The target was a bacterial N-acetyltransferase domain-containing protein with this sequence: MAVREATTSDRGGLVRIIEGTGNLTREEKDCALELLDIYLGNPLQKDYFFIAAVANSGMPAGYACYGKTPLTDAVYDLYWVLVDGGVRGQGIGSLLLENVEALIGKEGARLLVAETSGLPAYEAAREFYLKRGFTVESRIKDFYKPGDDLITYVKRY

The starting design was an 86-residue helical minibinder: SLIDIIDRIAAENEEARELRDRYRGVLDILDNLEENTPENRRRVRRQLALAKRLYRELRRLGPVAKIRAHRLMRQALERVEAFLAQ

In silico complex, binder last:
Amino acid sequence: MAVREATTSDRGGLVRIIEGTGNLTREEKDCALELLDIYLGNPLQKDYFFIAAVANSGMPAGYACYGKTPLTDAVYDLYWVLVDGGVRGQGIGSLLLENVEALIGKEGARLLVAETSGLPAYEAAREFYLKRGFTVESRIKDFYKPGDDLITYVKRY
Amino acid sequence: SLIDIIDRIAAENEEARELRDRYRGVLDILDNLEENTPENRRRVRRQLALAKRLYRELRRLGPVAKIRAHRLMRQALERVEAFLAQ
């Protein structure tokens, strides 16, 4: 398993991973696909960066998407870390996150920010961040609707 | 319920779409400011201030809105930088 920048040859595999994710809404999947195509279609854009974990076969097993937060001093957002359902539980998400942290660390990152919902469907995402050194920095109760909170996780460097 | 979830998503999408349309108007104005004159510098600063306000409003509507707002804000900053560099 190797991690590298995503390329146009990865698109089919990454689309499959995005579409196969059970805990993303249609709107979130559409956004993830849009970001991927912005990244692949213009190598000079600086908003969204994609790294892929690729098996020896050349098949993408997961990806991370991140970007620098505008109007900040070296704050970054982790938009998604998605792993193919067929290979979950093999540490691929942690490998992708470690590679994001190394890349933004070269740029002097101070904070890495991830947001998720408080709903039960997002418990795995919340556990993933907590286990990897993120802390809850804010919780806006009922943000999406009654009972559905916005939770912000931050890792400091 | 599922209907409640669908209604929430629809309402957030409409507000987000309206804000993105206003943001596109800012970018259009910035794209049409050619010469770095005192008058055009004042217009660029007004548009940048509006872009920052729209960015803050848009990013609070949810994660999808925030992700898209980051690109819009950077696009505005890039145009301002290009204008000031002439």

The site on the target combined a helical stretch from Glu27 to Ile38, strand residues including Asp77, Tyr79, Trp80 and Glu115, and loops carrying Lys46 to Tyr48, Thr69 to Leu71, Phe143 and Tyr144. The binder met it mainly through helix 4, with help from helices 1 and 3. All structures and binding effects here were computed, and would take experiments to confirm. Each mutant was made by swapping binder residues in the best design up to that point, called the parent sequence.

The first mutant changed Ile67 to Ala in helix 4. The isoleucine had rested against the target's Leu35, Tyr48 and Tyr79, with a backbone hydrogen bond to Tyr48. The swap was computed to be favorable and gave a new parent sequence. Alanine kept the hydrogen bond and touched the target's Tyr79 and Trp80, while binder Arg59 and Arg68 gained salt bridges to target Asp77 and Glu27, respectively. A smaller side chain probably let the helix settle more comfortably against the aromatic rings.

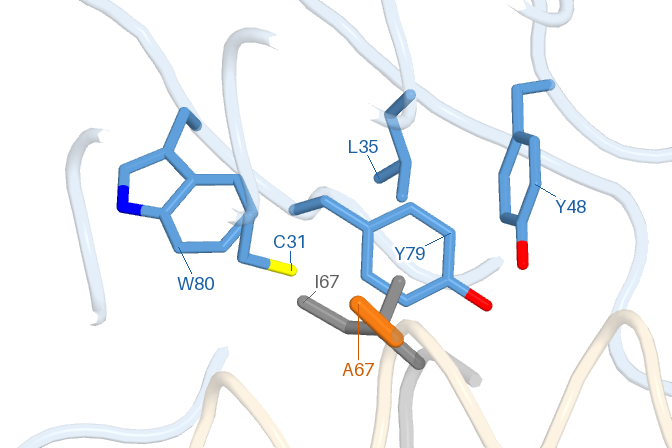
Ile67 to Ala, with the old side chain in gray, the new one in orange, and target residues including Leu35, Tyr48, Tyr79 and Trp80 in blue. Only one of the repeated predictions is pictured each time, with dashes for its possible hydrogen bonds; only those that persist from model to model count as bonds in the text.

Next came Met73 to Gly, at a helix 4 position that lay against the target's Pro70 and Leu71. By the model, this mutant was far less likely to bind. Glycine hardly reached either residue, and the binder shifted on the target. The swap likely cost both hydrophobic contact and helix stability, since glycine has no side chain and makes the backbone more flexible.

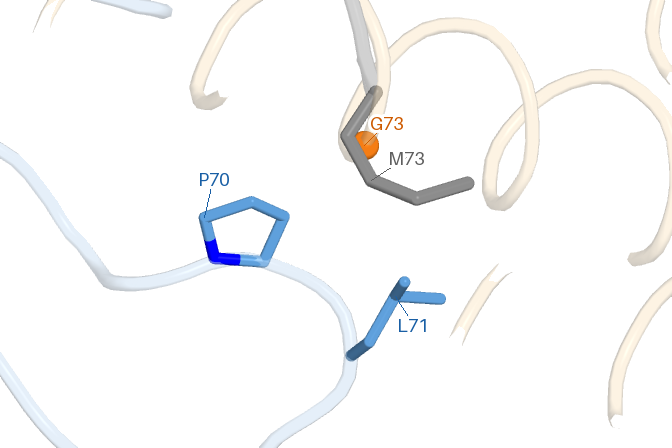
Met73 to Gly beside the target's Pro70 and Leu71.

Arg60 to Gln altered a helix 3 residue that only grazed the target's Ile140, Phe143 and Leu150. The computed effect was neutral, and the parent sequence stayed. Glutamine still brushed Phe143, and the arginine had formed no salt bridge, so its charge apparently contributed little.

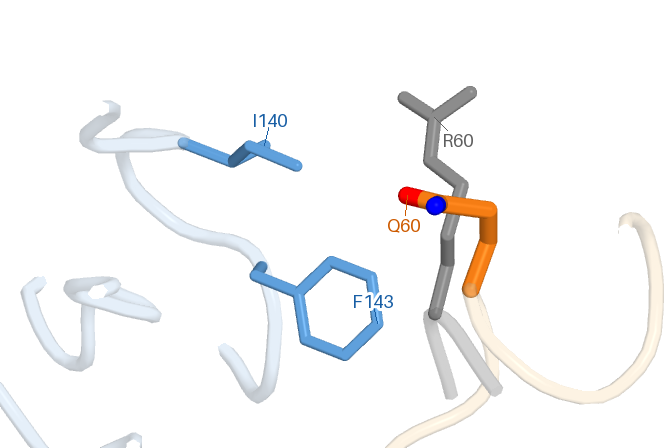
Arg60 to Gln near the target's Ile140 and Phe143.

The fourth mutant combined Gln47 to Phe, Arg53 to Lys, His70 to Asn and Gln75 to Arg. Only the histidine had steady target contacts, lying among Asp47, Tyr48, Gly67, Pro70 and Tyr79 and hydrogen bonding to Tyr79 and the Asp47 backbone. The set was computed to be favorable, and all four swaps entered the parent sequence. The binder repositioned, with Asn70 touching the target's Pro70 and hydrogen bonding to its Asp77 and Tyr79. Binder Arg75 just reached target Asp47, and binder Arg8 left target Tyr144 to pair with Glu34. A compact amide may suit this polar spot better than a ring, although no swap was tested separately.

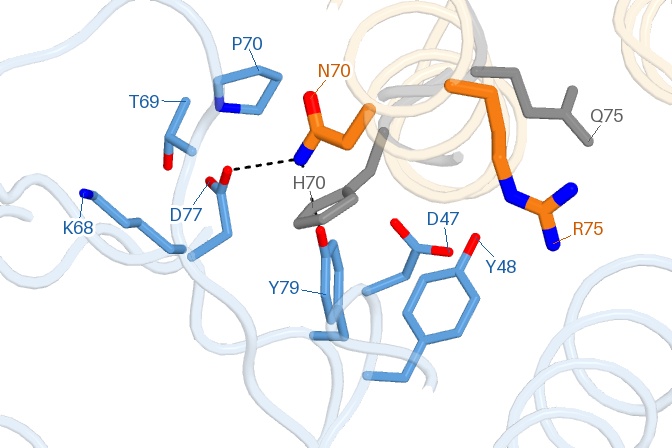
His70 to Asn and Gln75 to Arg, with target residues including Asp47, Pro70, Asp77 and Tyr79.

In the loop between helices 3 and 4, where the binder skimmed the target's Phe143, the next swap was Gly62 to Ile. It proved strongly unfavorable in the calculation. Isoleucine made the same faint contact, so the interface offered little explanation. Glycine can adopt backbone angles that a branched residue cannot, and this turn may have needed them.

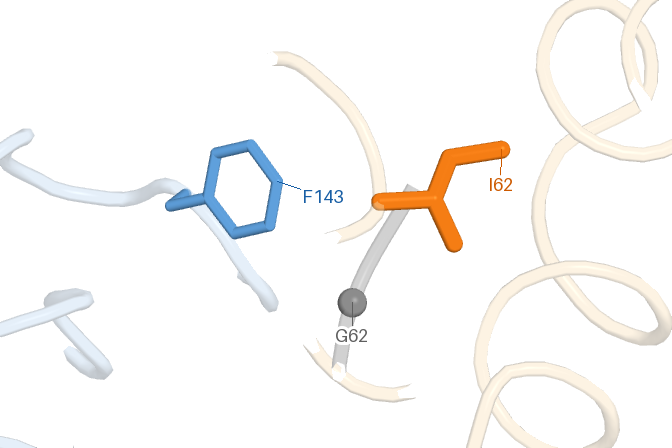
Gly62 to Ile next to the target's Phe143.

Another mutant carried Arg60 to Phe, Leu61 to Gln, Ala67 to Trp and Arg71 to Asn. The first two positions had lightly touched the target's Phe143, and the alanine had met its Tyr48 and Tyr79. Arg71 had lain along target Ile38 and Tyr48 and formed a salt bridge with Asp47. The model made this combination much less likely to bind. Phe60 reached target Leu150, and Trp67 spread across Cys31, Glu34, Leu35, Ile38, Tyr48 and Tyr79 but lost the backbone hydrogen bond. Asn71 hydrogen bonded to target Tyr48 and gave up the salt bridge. Crowding at 67 and the lost charge at 71 were both plausible causes.

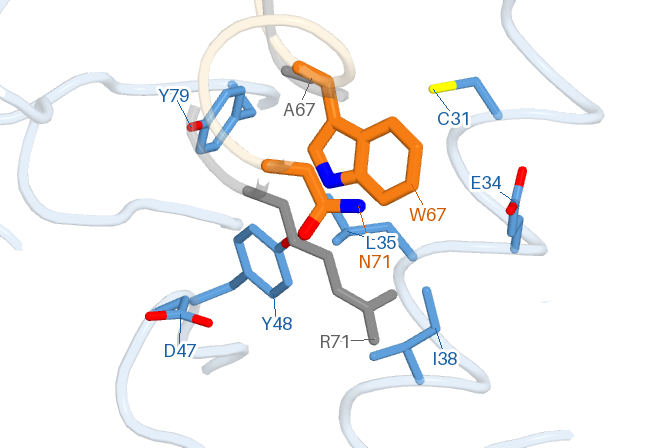
Ala67 to Trp and Arg71 to Asn, with target residues including Leu35, Ile38, Asp47, Tyr48 and Tyr79.

Glu18 to Arg and Asp31 to Glu in helix 2 were then tried with Ala51 to Leu in helix 3. None of the original residues was in steady contact with the target. Predicted binding was essentially unchanged, and the swaps were not kept. The replacements also stayed clear of the target, which probably explained why even a charge reversal was tolerated.

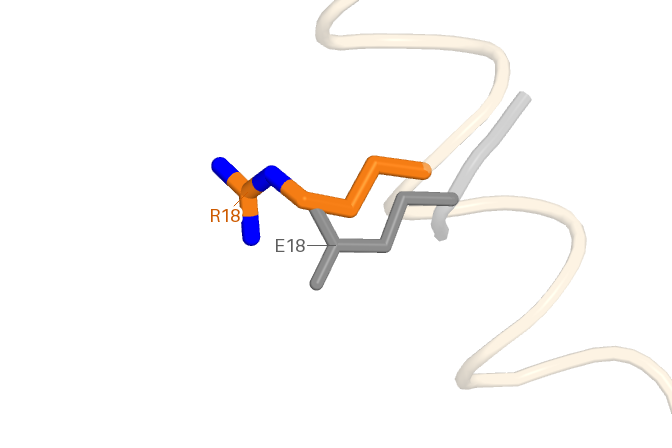
Glu18 to Arg, with no target residue near enough to be shown.

The eighth mutant made the swaps Tyr55 to Phe, Arg59 to Val and Arg74 to Ile. The tyrosine had leaned on the target's Pro70 and Leu71. Arg59 had paired with target Asp77, and Arg74 with Asp47 while also touching Lys46. Together the swaps were computed to be unfavorable. Phe55 preserved the tyrosine's contacts, but Val59 lost touch with the target and Ile74 met Pro70 instead of its former partners. Removing salt bridges to the target's aspartates seemed the likeliest cost.

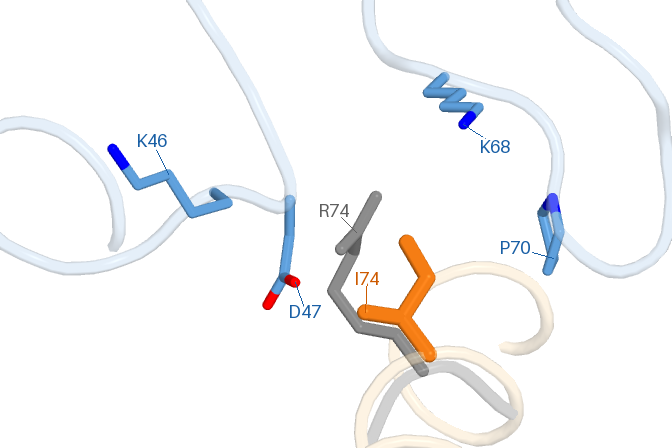
Arg74 to Ile, with the target's Lys46, Asp47, Lys68 and Pro70.

Arg8 to Tyr, Arg56 to Gln, Lys66 to Glu and Arg75 to Asp followed as a group. Arg8 had formed a salt bridge with the target's Glu34, and Lys66 had bridged its Asp77 and Glu115. Arg56 and Arg75 had only brushed target Leu71 and Asp47, respectively. The computed result was strongly unfavorable. The salt bridges vanished, Gln56 and Asp75 made no lasting contact, and Glu66 put a negative charge beside the target's Asp77 and Glu115. That repulsion probably mattered, though the whole set drained positive charge from a binder facing an acidic site.

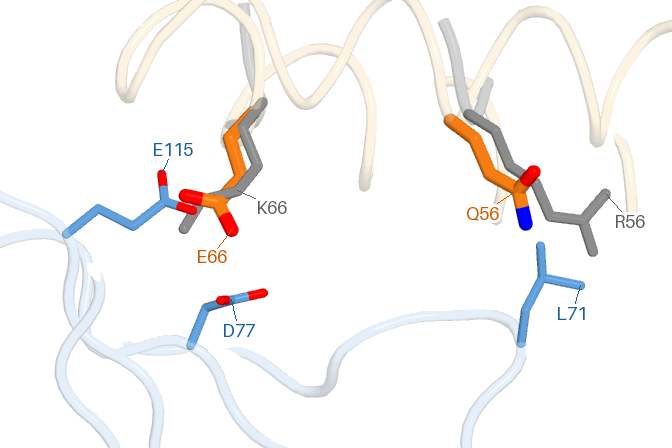
Lys66 to Glu and Arg56 to Gln, with the target's Leu71, Asp77 and Glu115.

Arg71 to Met was tested alone, replacing the residue that lay over the target's Ile38 and Tyr48 and paired with its Asp47. This mutant was less likely to bind, by the model. Methionine touched the same residues but could form no salt bridge. Because the packing survived, the comparison suggested that arginine's charged tip contributed something a hydrophobic chain could not supply.

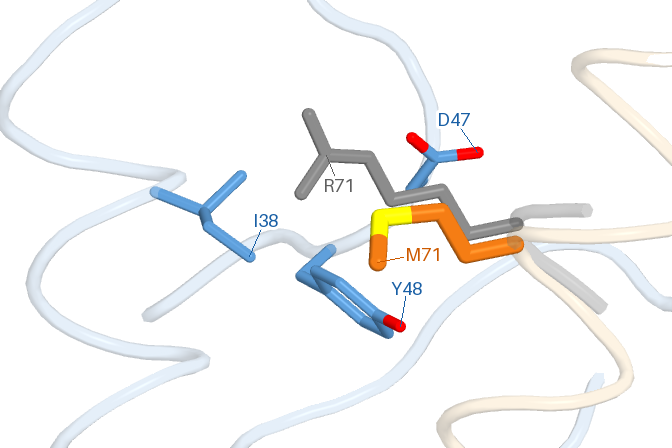
Arg71 to Met against the target's Ile38, Asp47 and Tyr48.

The next mutant had Lys66 to Arg, Arg71 to Lys and Leu77 to Lys. In the parent sequence, these positions had engaged the target's Asp77 and Glu115, its Ile38, Asp47 and Tyr48, and its Leu71, respectively. The calculation found the trio unfavorable. Arg66 retained its salt bridges and added a hydrogen bond to the backbone of target Leu78. Lys71, however, lost both target Ile38 and the salt bridge to Asp47, and Lys77 scarcely met target Leu71. Position 71 may have needed arginine's reach as well as its charge, and the lost leucine contact could also have hurt.

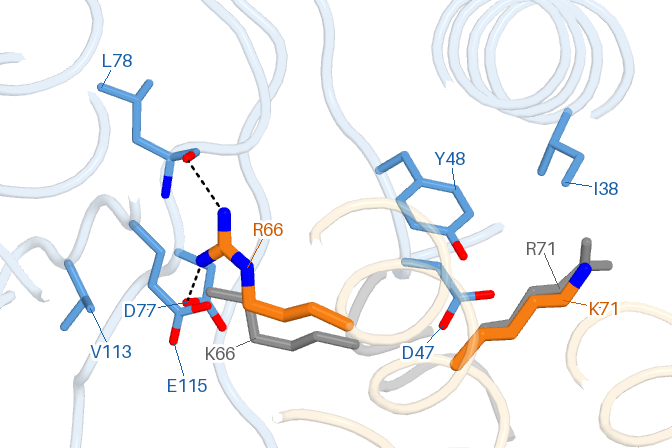
Lys66 to Arg and Arg71 to Lys, with target residues including Ile38, Asp47, Tyr48, Asp77, Leu78 and Glu115.

Ile3 to Ala and Ile5 to Leu in helix 1 were joined by Leu50 to Asp in helix 3. None of these positions had a steady partner on the target. By the model, the mutant was more likely to bind, and it became the parent sequence. The new residues made no steady contacts either, but binder Pro63 moved from target Tyr144 to Glu28 and Trp80, and binder Lys66 gained target Tyr79. The contacts did not establish a cause, though a subtle change in how the helices sat together was possible.

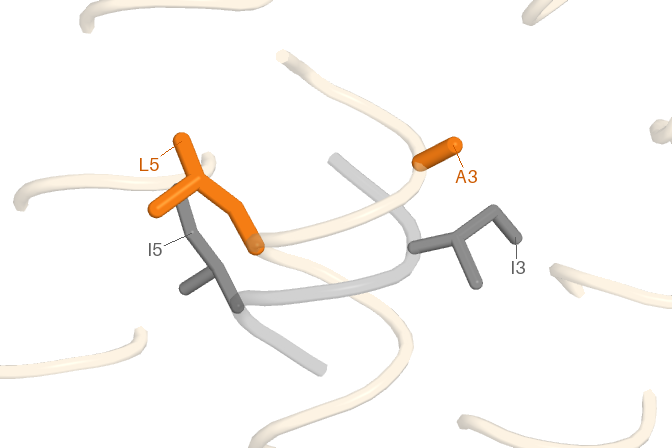
Ile3 to Ala and Ile5 to Leu, with no target residue close enough to appear.

The thirteenth mutant brought together Arg56 to Tyr, Val64 to Ala and Ala67 to Met. The arginine had grazed the target's Leu71, and the valine had covered its Glu27, Glu28 and Cys31. The alanine now sat against target Leu35 and Tyr79, still hydrogen bonded through its backbone to Tyr48. These swaps were computed to be unfavorable. Tyr56 settled onto target Leu71 and Met67 added Trp80, while Ala64 kept only Cys31. Thinner packing at 64 or extra bulk at 67 may have outweighed the added contacts.

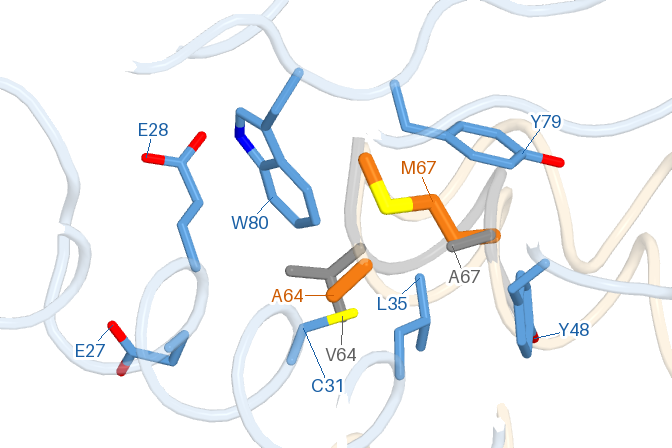
Ala67 to Met and Val64 to Ala, with target residues including Glu27, Glu28, Cys31, Leu35 and Trp80.

Ala67 to Met was also tried with Arg60 to Lys and Arg68 to Tyr. Arg60 had been at the fringe of the target's Phe143 and Leu150, and Arg68 had formed a salt bridge with its Glu34. This version was far less likely to bind, according to the model. Met67 again reached target Trp80, and binder Pro63 lost that residue and Glu28. Tyr68 touched target Cys31 and hydrogen bonded to Glu34, a neutral interaction in place of an ion pair. That exchange may have compounded any crowding by methionine.

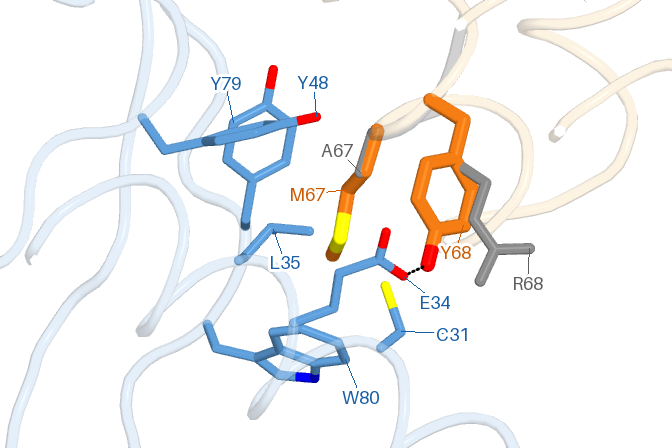
Ala67 to Met and Arg68 to Tyr, with target residues including Cys31, Glu34, Leu35, Tyr79 and Trp80.

Arg59 to Asn changed only the helix 3 residue that paired with the target's Asp77. The swap was unfavorable in the computation. Asparagine made no steady contact, and binder Pro63, Lys66 and Arg74 each lost some packing. Like the earlier valine, it was probably too short to reach the aspartate, and it had no charge to attract it.

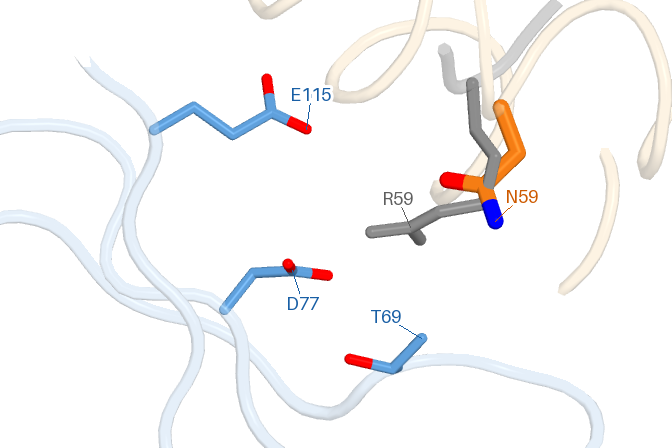
Arg59 to Asn near the target's Thr69, Asp77 and Glu115.

The sixteenth mutant combined Lys52 to Arg, Tyr55 to Leu, Arg56 to Phe and Ala67 to Asn. Lys52 and Tyr55 had pressed on the target's Leu71, with the tyrosine also on Pro70 and Arg56 at the margin. Ala67 had faced target Leu35, Tyr48 and Tyr79. The set was computed to be strongly unfavorable. Leu55 held its contacts, but Arg52 loosened and Phe56 did not engage. Asn67 added target Cys31, while binder Arg71 abandoned target Asp47 for Glu34. A larger, polar group beside target Leu35 may have disturbed helix 4, though the blame could not be assigned to one swap.

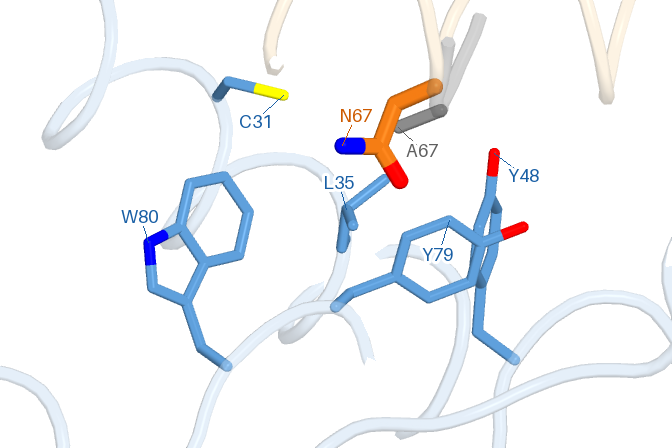
Ala67 to Asn among the target's Cys31, Leu35, Tyr48, Tyr79 and Trp80.

The best design overall was the twelfth mutant, which carried Ile3 to Ala, Ile5 to Leu, Gln47 to Phe, Leu50 to Asp, Arg53 to Lys, Ile67 to Ala, His70 to Asn and Gln75 to Arg. By the model, it was far more likely to bind than the starting design, and its interface was predicted with confidence.

Its sequence was: SLADLIDRIAAENEEARELRDRYRGVLDILDNLEENTPENRRRVRRFLADAKKLYRELRRLGPVAKARANRLMRRALERVEAFLAQ

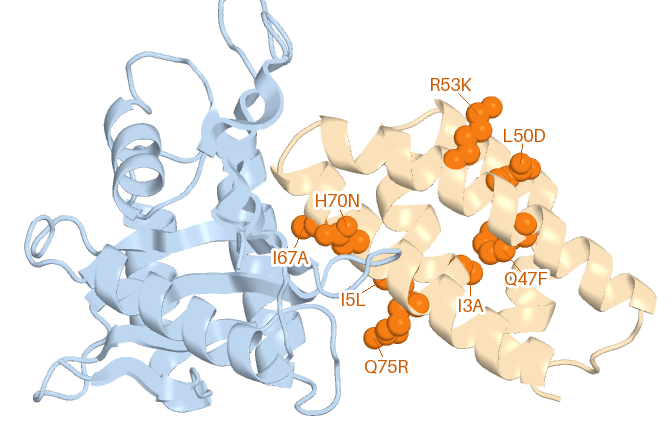
The final complex, with the target in pale blue, the binder in pale orange, and side chains that differ from the start as orange spheres.

Against this target, the predictions favored long, positive side chains facing the acidic residues. Single swaps supported binder Arg59 opposite target Asp77 and binder Arg71 opposite target Asp47. Evidence from grouped swaps pointed the same way for binder Lys66 at target Asp77 and Glu115, Arg74 at target Asp47, and Arg8 and Arg68 at target Glu34.

Among those charges, the model preferred a small residue at binder position 67, where alanine beat isoleucine and every mutant with a larger replacement fared worse. The best design also had a compact hydrogen bonding Asn70 toward target Asp77 and Tyr79, and Val64 against the target's helix. Binder Met73, flanked by Tyr55 and Leu77, supplied hydrophobic cover for the target's Pro70 and Leu71 loop. The predictions argued against stripping that cover, putting a branched residue in place of binder Gly62, bringing negative charge near target Asp77 and Glu115, or trading salt bridges for extra bulk.